# A minibinder against a bacterial cytoplasmic protein

The target is a cytoplasmic protein from bacteria, with the sequence: MEQAEKTGKKVVLFAFRGDVSCFVHVLLNAIDYREKGYEAKVVLEGEATKLVAQLAKADNPMHALFEKTKALGLFAGVCRACSHVLGSQEACVAEGMVLLDDMHGHPGMARYSEEGYSILIF

The starting design is a 73-residue minibinder: GESPEERYERRIEELNAEFSRFLDRFIEERRRRAAAGDYGSSGSMSRILFREIERRKERVARLKREYEEDLAQ

Co-folded model of the target and the binder:
Amino acid sequence: MEQAEKTGKKVVLFAFRGDVSCFVHVLLNAIDYREKGYEAKVVLEGEATKLVAQLAKADNPMHALFEKTKALGLFAGVCRACSHVLGSQEACVAEGMVLLDDMHGHPGMARYSEEGYSILIF
Amino acid sequence: GESPEERYERRIEELNAEFSRFLDRFIEERRRRAAAGDYGSSGSMSRILFREIERRKERVARLKREYEEDLAQ
């Protein structure tokens, strides 16, 4: 897959909602940003951490989109605290997700701001 | 030869490969339009993608029903 010349722009997409239809748009936008030369990252938070187990199933209609996003290296990780509380952590680790915890067990947004990322919340 | 489960798994893999190829073409087309300065067609591209996602859901559901029918025989 060819990639546009890098722009130096950075974006991080935080996905909170456990709605597969909403999450599909997060993944498509992350891929679109990358193809337009952005450094793009996806962070899974809250109920979205539960989607990993669903999307990991080969017969989930969106499985191939999930796998493509992983293959492109776009997942920064999942919230350690949320995935623990919601019981989704084992599935996240099984899928190779990094557990993020730099803000008291949660992935901090301010860190991304300080690194020059635009932050999008879904 | 092929068991009902093996046939189901193979057909699912085929659908996943087909959808992966669609996604590659969709992403490449968006890249081409951006390189040509065409940002006004994003709405029609969204409709194409949404339609394909719904079609994908229907095709997987059909394969699941066929698998269940195979097991009932």

All structures here are computer models, and every effect on binding is predicted from them rather than measured.

## Helix 2 and the target loop

The first variant carries K64H, in the binder's second helix, and computed binding goes down. The original lysine lies against D59, in a target loop, and forms a salt bridge with it. Histidine is shorter and mostly uncharged, so it is probably a poor partner for that carboxylate, although the variant cannot be placed reliably on the target. The starting sequence remains the working design.

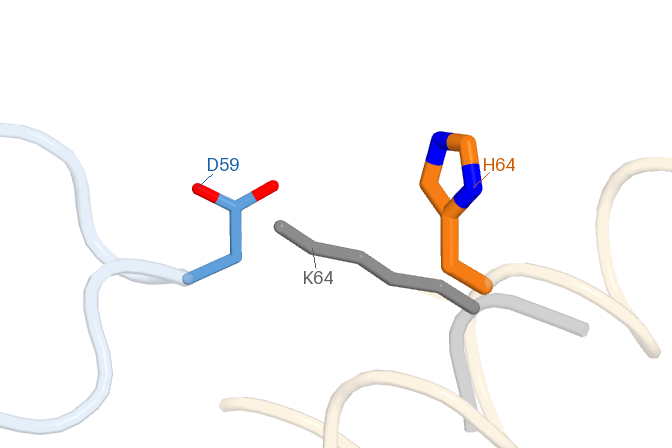
K64H beside target D59, with the old side chain in gray, the new one in orange and target residues in blue. Here and below, any dashes link polar atoms that lie close in one sampled model; the text follows the consensus of the predictions, so the two can differ.

R56W, two turns earlier in the same helix, also lowers computed binding. The binder's arginine rests on P61 of the target loop. Aromatic rings often stack well on proline, but no dependable binding arrangement emerges with tryptophan. Its broad, rigid ring may be hard to accommodate here, and the substitution is dropped.

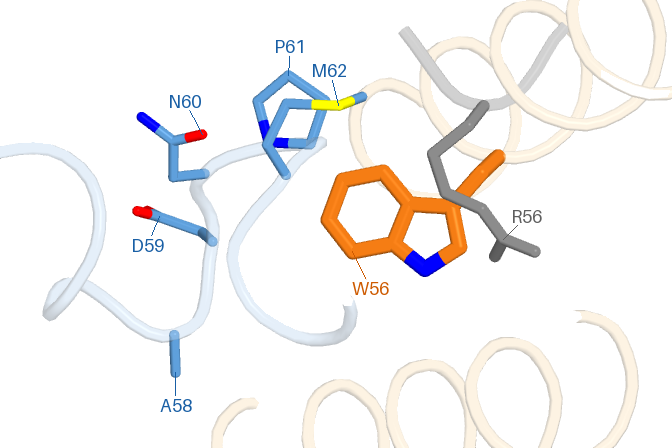
R56W with the target stretch from A58 to M62.

With K64N, computed binding falls again. Asparagine can form hydrogen bonds, but it has neither the charge nor the reach that lysine brings to target D59. The modelled complex is too uncertain to show new contacts. Taken with histidine, the result suggests a preference for a long, positive side chain, and the binder keeps K64.

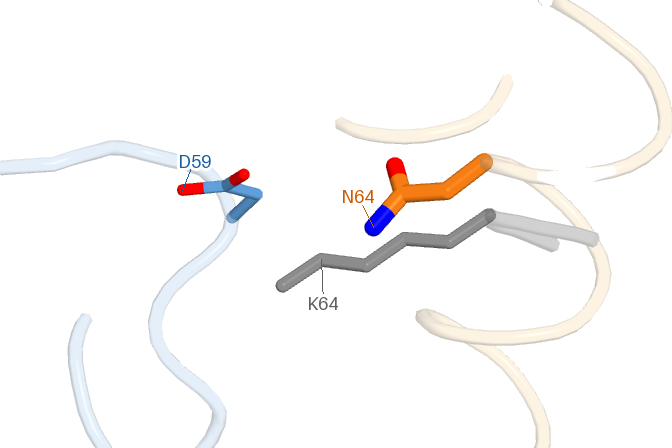
K64N next to target D59.

R56Q sends computed binding sharply up. Where arginine touches only target P61, glutamine lies against both P61 and M62. A smaller, neutral side chain that is still flexible may settle more closely onto this nonpolar part of the loop than either arginine or tryptophan. This variant becomes the working design.

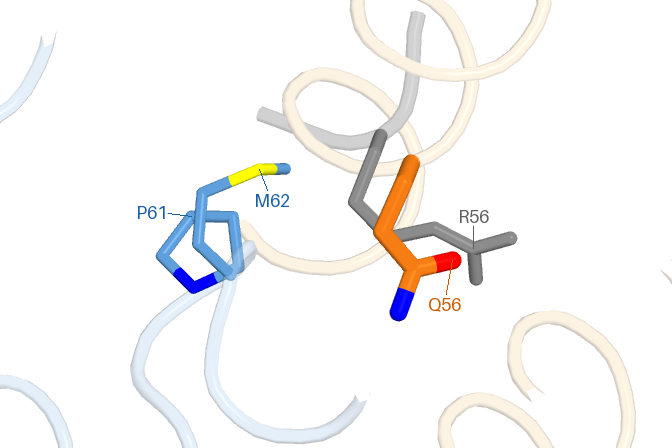
R56Q with target P61 and M62.

## Packing sites on both helices

I12N, in helix 1, brings a large drop in computed binding. The binder's isoleucine sits against target A58 and D59, whereas the asparagine variant has no well-defined position on the target. The two side chains are similar in size, so the exchange of a hydrocarbon surface for a water-loving amide is a plausible cause. Isoleucine stays.

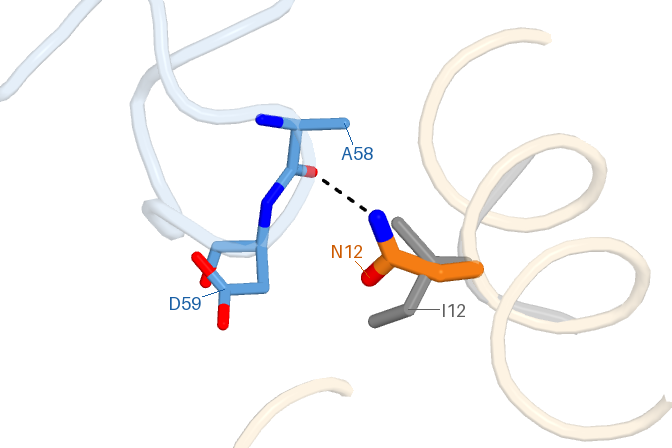
I12N beside target A58 and D59.

Farther along helix 1, I27T leaves computed binding about the same. Isoleucine contacts target M1, I31 and E35, and the smaller, more polar threonine retains only E35. The lost contacts would suggest a penalty, so they do not explain the result; perhaps they contribute little. The working design keeps I27.

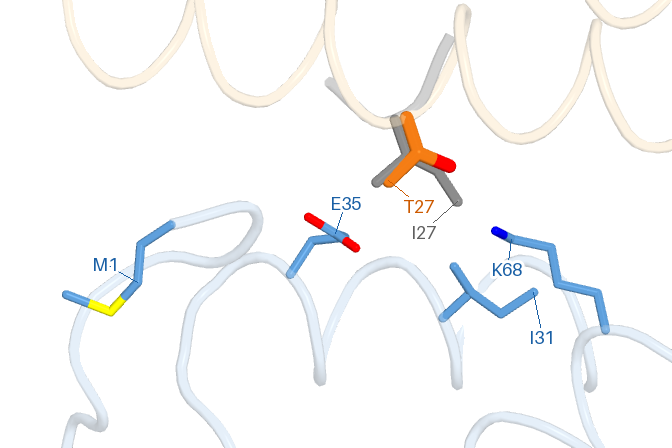
I27T among target M1, I31, E35 and K68.

Back on helix 2, Q56Y drives computed binding far down. Glutamine's fit against target P61 and M62 gives way to a complex that cannot be modelled with confidence. Both aromatic residues tried at binder position 56 thus lower the prediction, which points to a site poorly suited to large rings. Glutamine is retained.

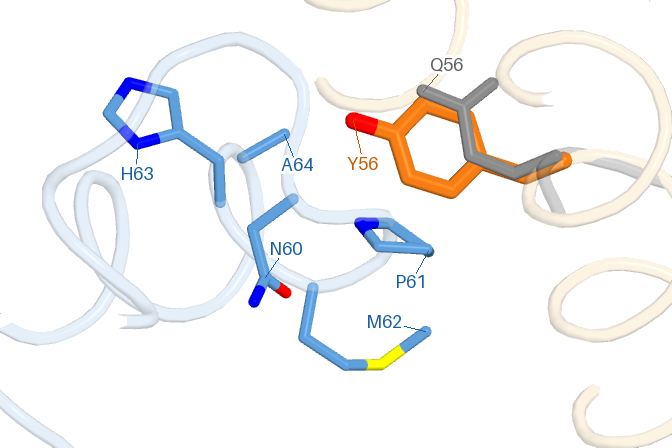
Q56Y with the target stretch from N60 to A64.

## The face of helix 1

The next variant carries N16H, and computed binding falls steeply. The binder's asparagine makes a hydrogen bond to the backbone of target A58. Such a bond demands a particular distance and angle, and the bulkier histidine ring may be unable to supply them. No trustworthy structure is available to confirm this, and the substitution is set aside.

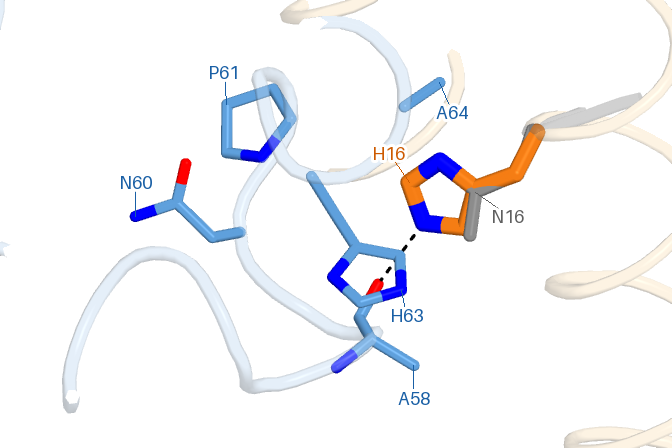
N16H near target A58, N60, P61, H63 and A64.

I12L lowers computed binding. Leucine touches target A58 and D59 just as isoleucine does, but contacts shift elsewhere. Binder Y8 loses its hydrogen bond to target D59, binder I27 leaves target E35, and binder R31 loses its hydrogen bond to the backbone of target E2. A salt bridge between binder K64 and target D59, absent from the current working design, returns but evidently does not compensate. Moving the side chain's branch point may alter how the whole helix sits, and I12 is kept.

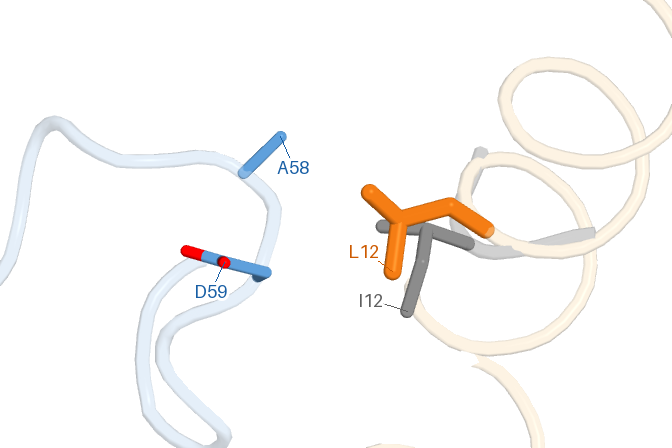
I12L with target A58 and D59.

A large fall in computed binding follows N16S. The hydrogen bond to the backbone of target A58 disappears, and serine only grazes target H63 and A64, while binder L23 gains a contact with target A64. Serine is probably too short to replace the amide. With histidine also disfavored, binder position 16 appears to need asparagine's particular geometry as well as its polarity, and it remains unchanged.

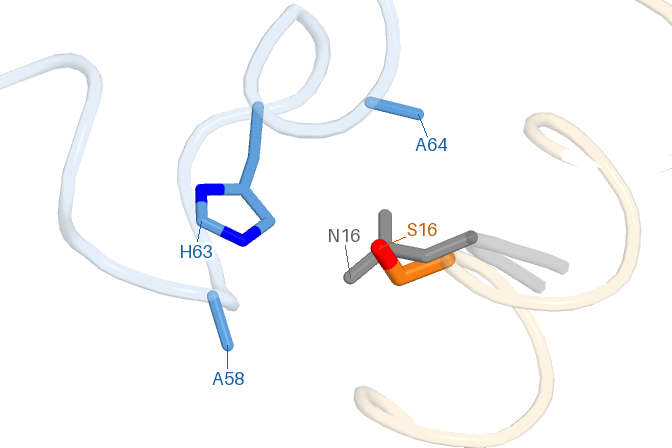
N16S beside target A58, H63 and A64.

With D24M, computed binding goes down. The binder's aspartate forms a salt bridge with K68 on a target helix, whereas methionine finds no consistent partner. The likely cost is the loss of a charge pair with no nonpolar packing in return, and aspartate stays in the working design.

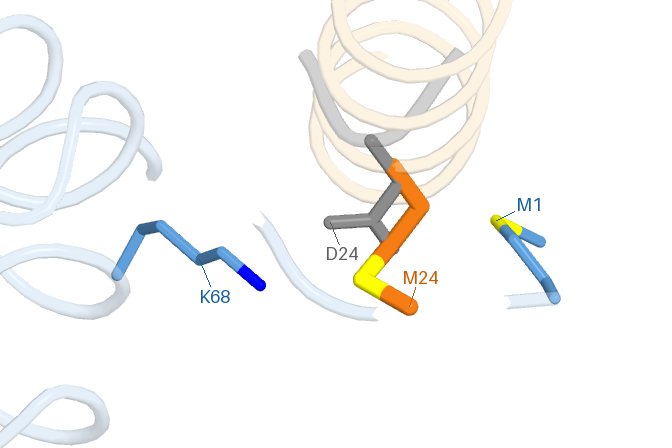
D24M with target M1 and K68.

Y8N, near the start of helix 1, also reduces computed binding. Tyrosine both leans on target D59 and forms a hydrogen bond with it. Asparagine could make a similar bond in principle, but it keeps no lasting contact with the target, presumably because it cannot span the distance. The variant is not carried forward.

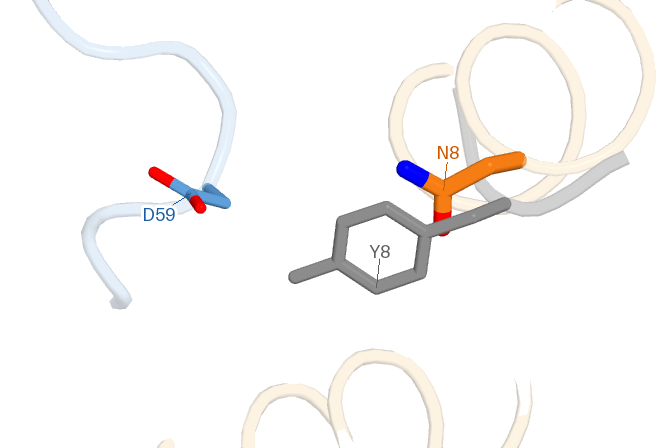
Y8N near target D59.

F19Y, in the middle of helix 1, cuts computed binding sharply. In the working design, phenylalanine nestles against target M62 and A64, both nonpolar. Tyrosine adds only a hydroxyl, yet the binder's placement becomes uncertain. That group may crowd the site or be buried without a hydrogen-bonding partner. Phenylalanine remains.

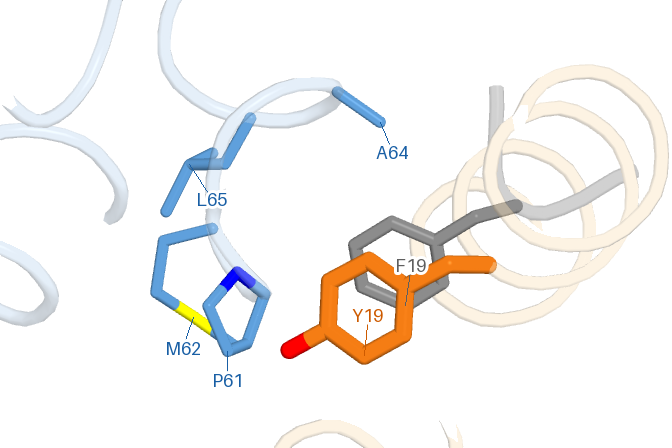
F19Y among target P61, M62, A64 and L65.

At the same position, F19W likewise takes computed binding far down. Tryptophan offers more surface than phenylalanine presents to target M62 and A64, but it yields no reliable complex. Both replacements enlarge the side chain and add a polar group, so a snug, nonpolar site would account for both results. The binder keeps F19.

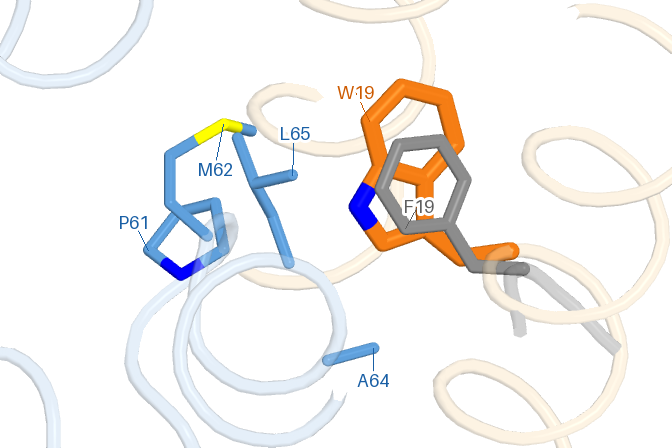
F19W among target P61, M62, A64 and L65.

## The nonpolar face of helix 2

One variant combines L49F and I53A, and computed binding rises greatly. At binder position 49, leucine touches target L28, while phenylalanine covers both V24 and L28 on that target helix. At position 53, alanine preserves isoleucine's contact with target M62. Elsewhere, binder L23, F50 and V60 gain contacts with target A64, V24 and D59, respectively, and binder Q56 loses its contact with target M62.

A larger side chain one turn from a smaller one may let helix 2 lie more favorably across this hydrophobic surface. Neither substitution is tested alone, so the gain belongs to the pair, and both enter the working design.

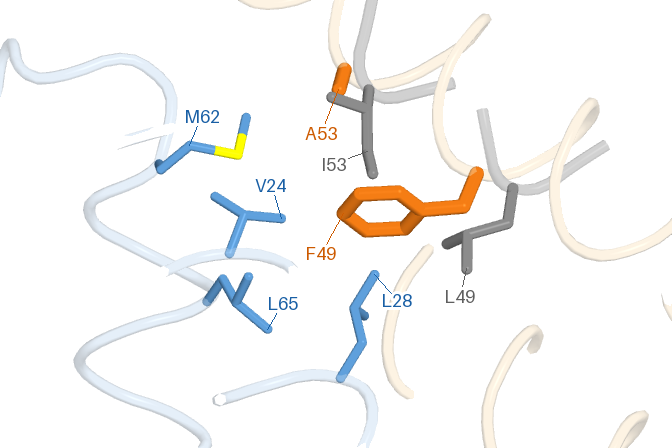
L49F and I53A with target V24, L28, M62 and L65.

After V60F, computed binding is essentially unchanged. Phenylalanine meets the same target residues as valine, D59 and P61. Binder Q56 regains its contact with target M62, but binder Y8 loses its hydrogen bond to target D59, and these changes may offset each other. The site tolerates a ring without rewarding it, and valine stays.

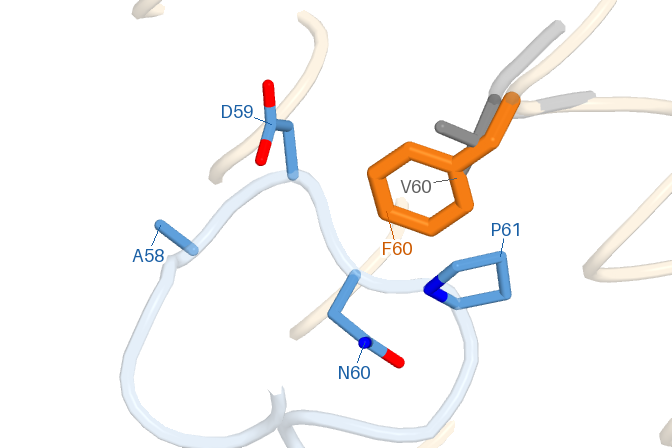
V60F alongside target A58, D59, N60 and P61.

F49T produces a steep decline in computed binding. In place of a ring spanning target V24 and L28, the small, polar threonine merely brushes L28, and the binder's neighboring F50 loses touch with target V24. This supports a need for hydrophobic bulk at position 49, though it does not reveal how much of the earlier gain comes from L49F. The working design retains F49.

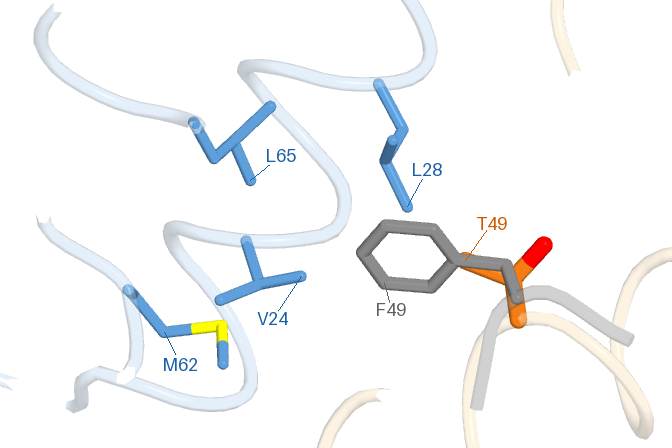
F49T with target V24, L28, M62 and L65.

## Helix 1 and a charged target surface

R30L, late in helix 1, raises computed binding. Arginine forms a salt bridge with target D32, but it also holds its positive charge close to target K36. Leucine removes both the attraction and the repulsion and rests against target E35, whose side chain offers nonpolar carbons below its charged tip. Binder S20 also gains a hydrogen bond to target K68, and Y39, in the binder's loop, comes into contact with target K36. Relief of the repulsion, together with these new contacts, plausibly outweighs the lost salt bridge. The substitution is carried forward.

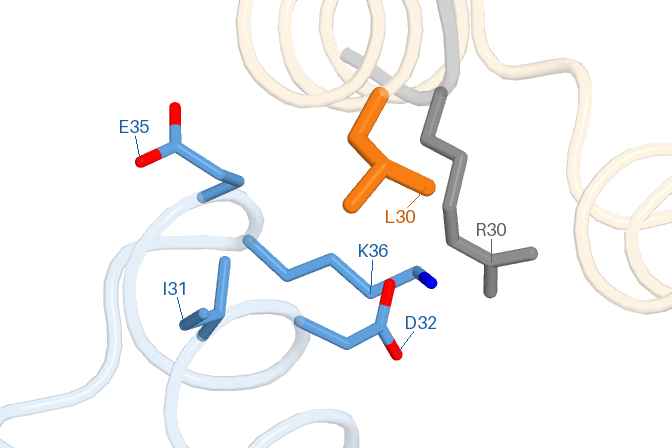
R30L among target I31, D32, E35 and K36.

## The whole interface

The best design overall combines R30L, L49F, I53A and R56Q. Its computed binding is far above that of the starting design, and its interface is modelled with confidence.

Its sequence is: GESPEERYERRIEELNAEFSRFLDRFIEELRRRAAAGDYGSSGSMSRIFFREAERQKERVARLKREYEEDLAQ

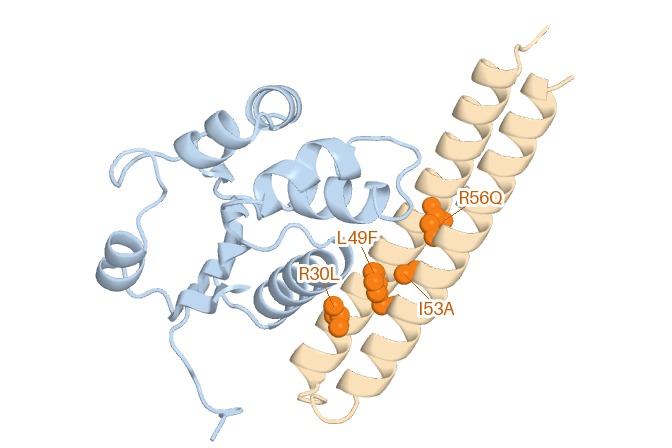
The final complex, with the target in pale blue, the binder in pale orange and side chains that differ from the start as orange spheres.

At the target loop from A58 to M62, the predictions favor closely fitted side chains. Binder helix 1 supplies Y8 to reach target D59, I12 to lie against target A58 and D59, N16 to bond with the target backbone, and F19 to meet target M62 and A64. Even conservative substitutions at positions 12 and 19 lower computed binding. On binder helix 2, glutamine is preferred at 56 over arginine or a large ring, and lysine at 64 over histidine or asparagine, although that lysine touches target D59 without a salt bridge in the final model.

Over target V24, L28 and M62, the predictions favor phenylalanine at binder position 49 paired with alanine at 53, and they disfavor a small polar residue at 49. Charge is best judged by its surroundings: aspartate at binder position 24 suits target K68, while leucine is preferred at 30, where arginine meets both an opposite and a like charge. Binder positions 27 and 60 tolerate the substitutions tried. The changes to avoid, on these predictions, are shortening the hydrogen-bonding side chains at 8 and 16, putting a polar residue at 12, and adding bulk at 16, 19 or 56.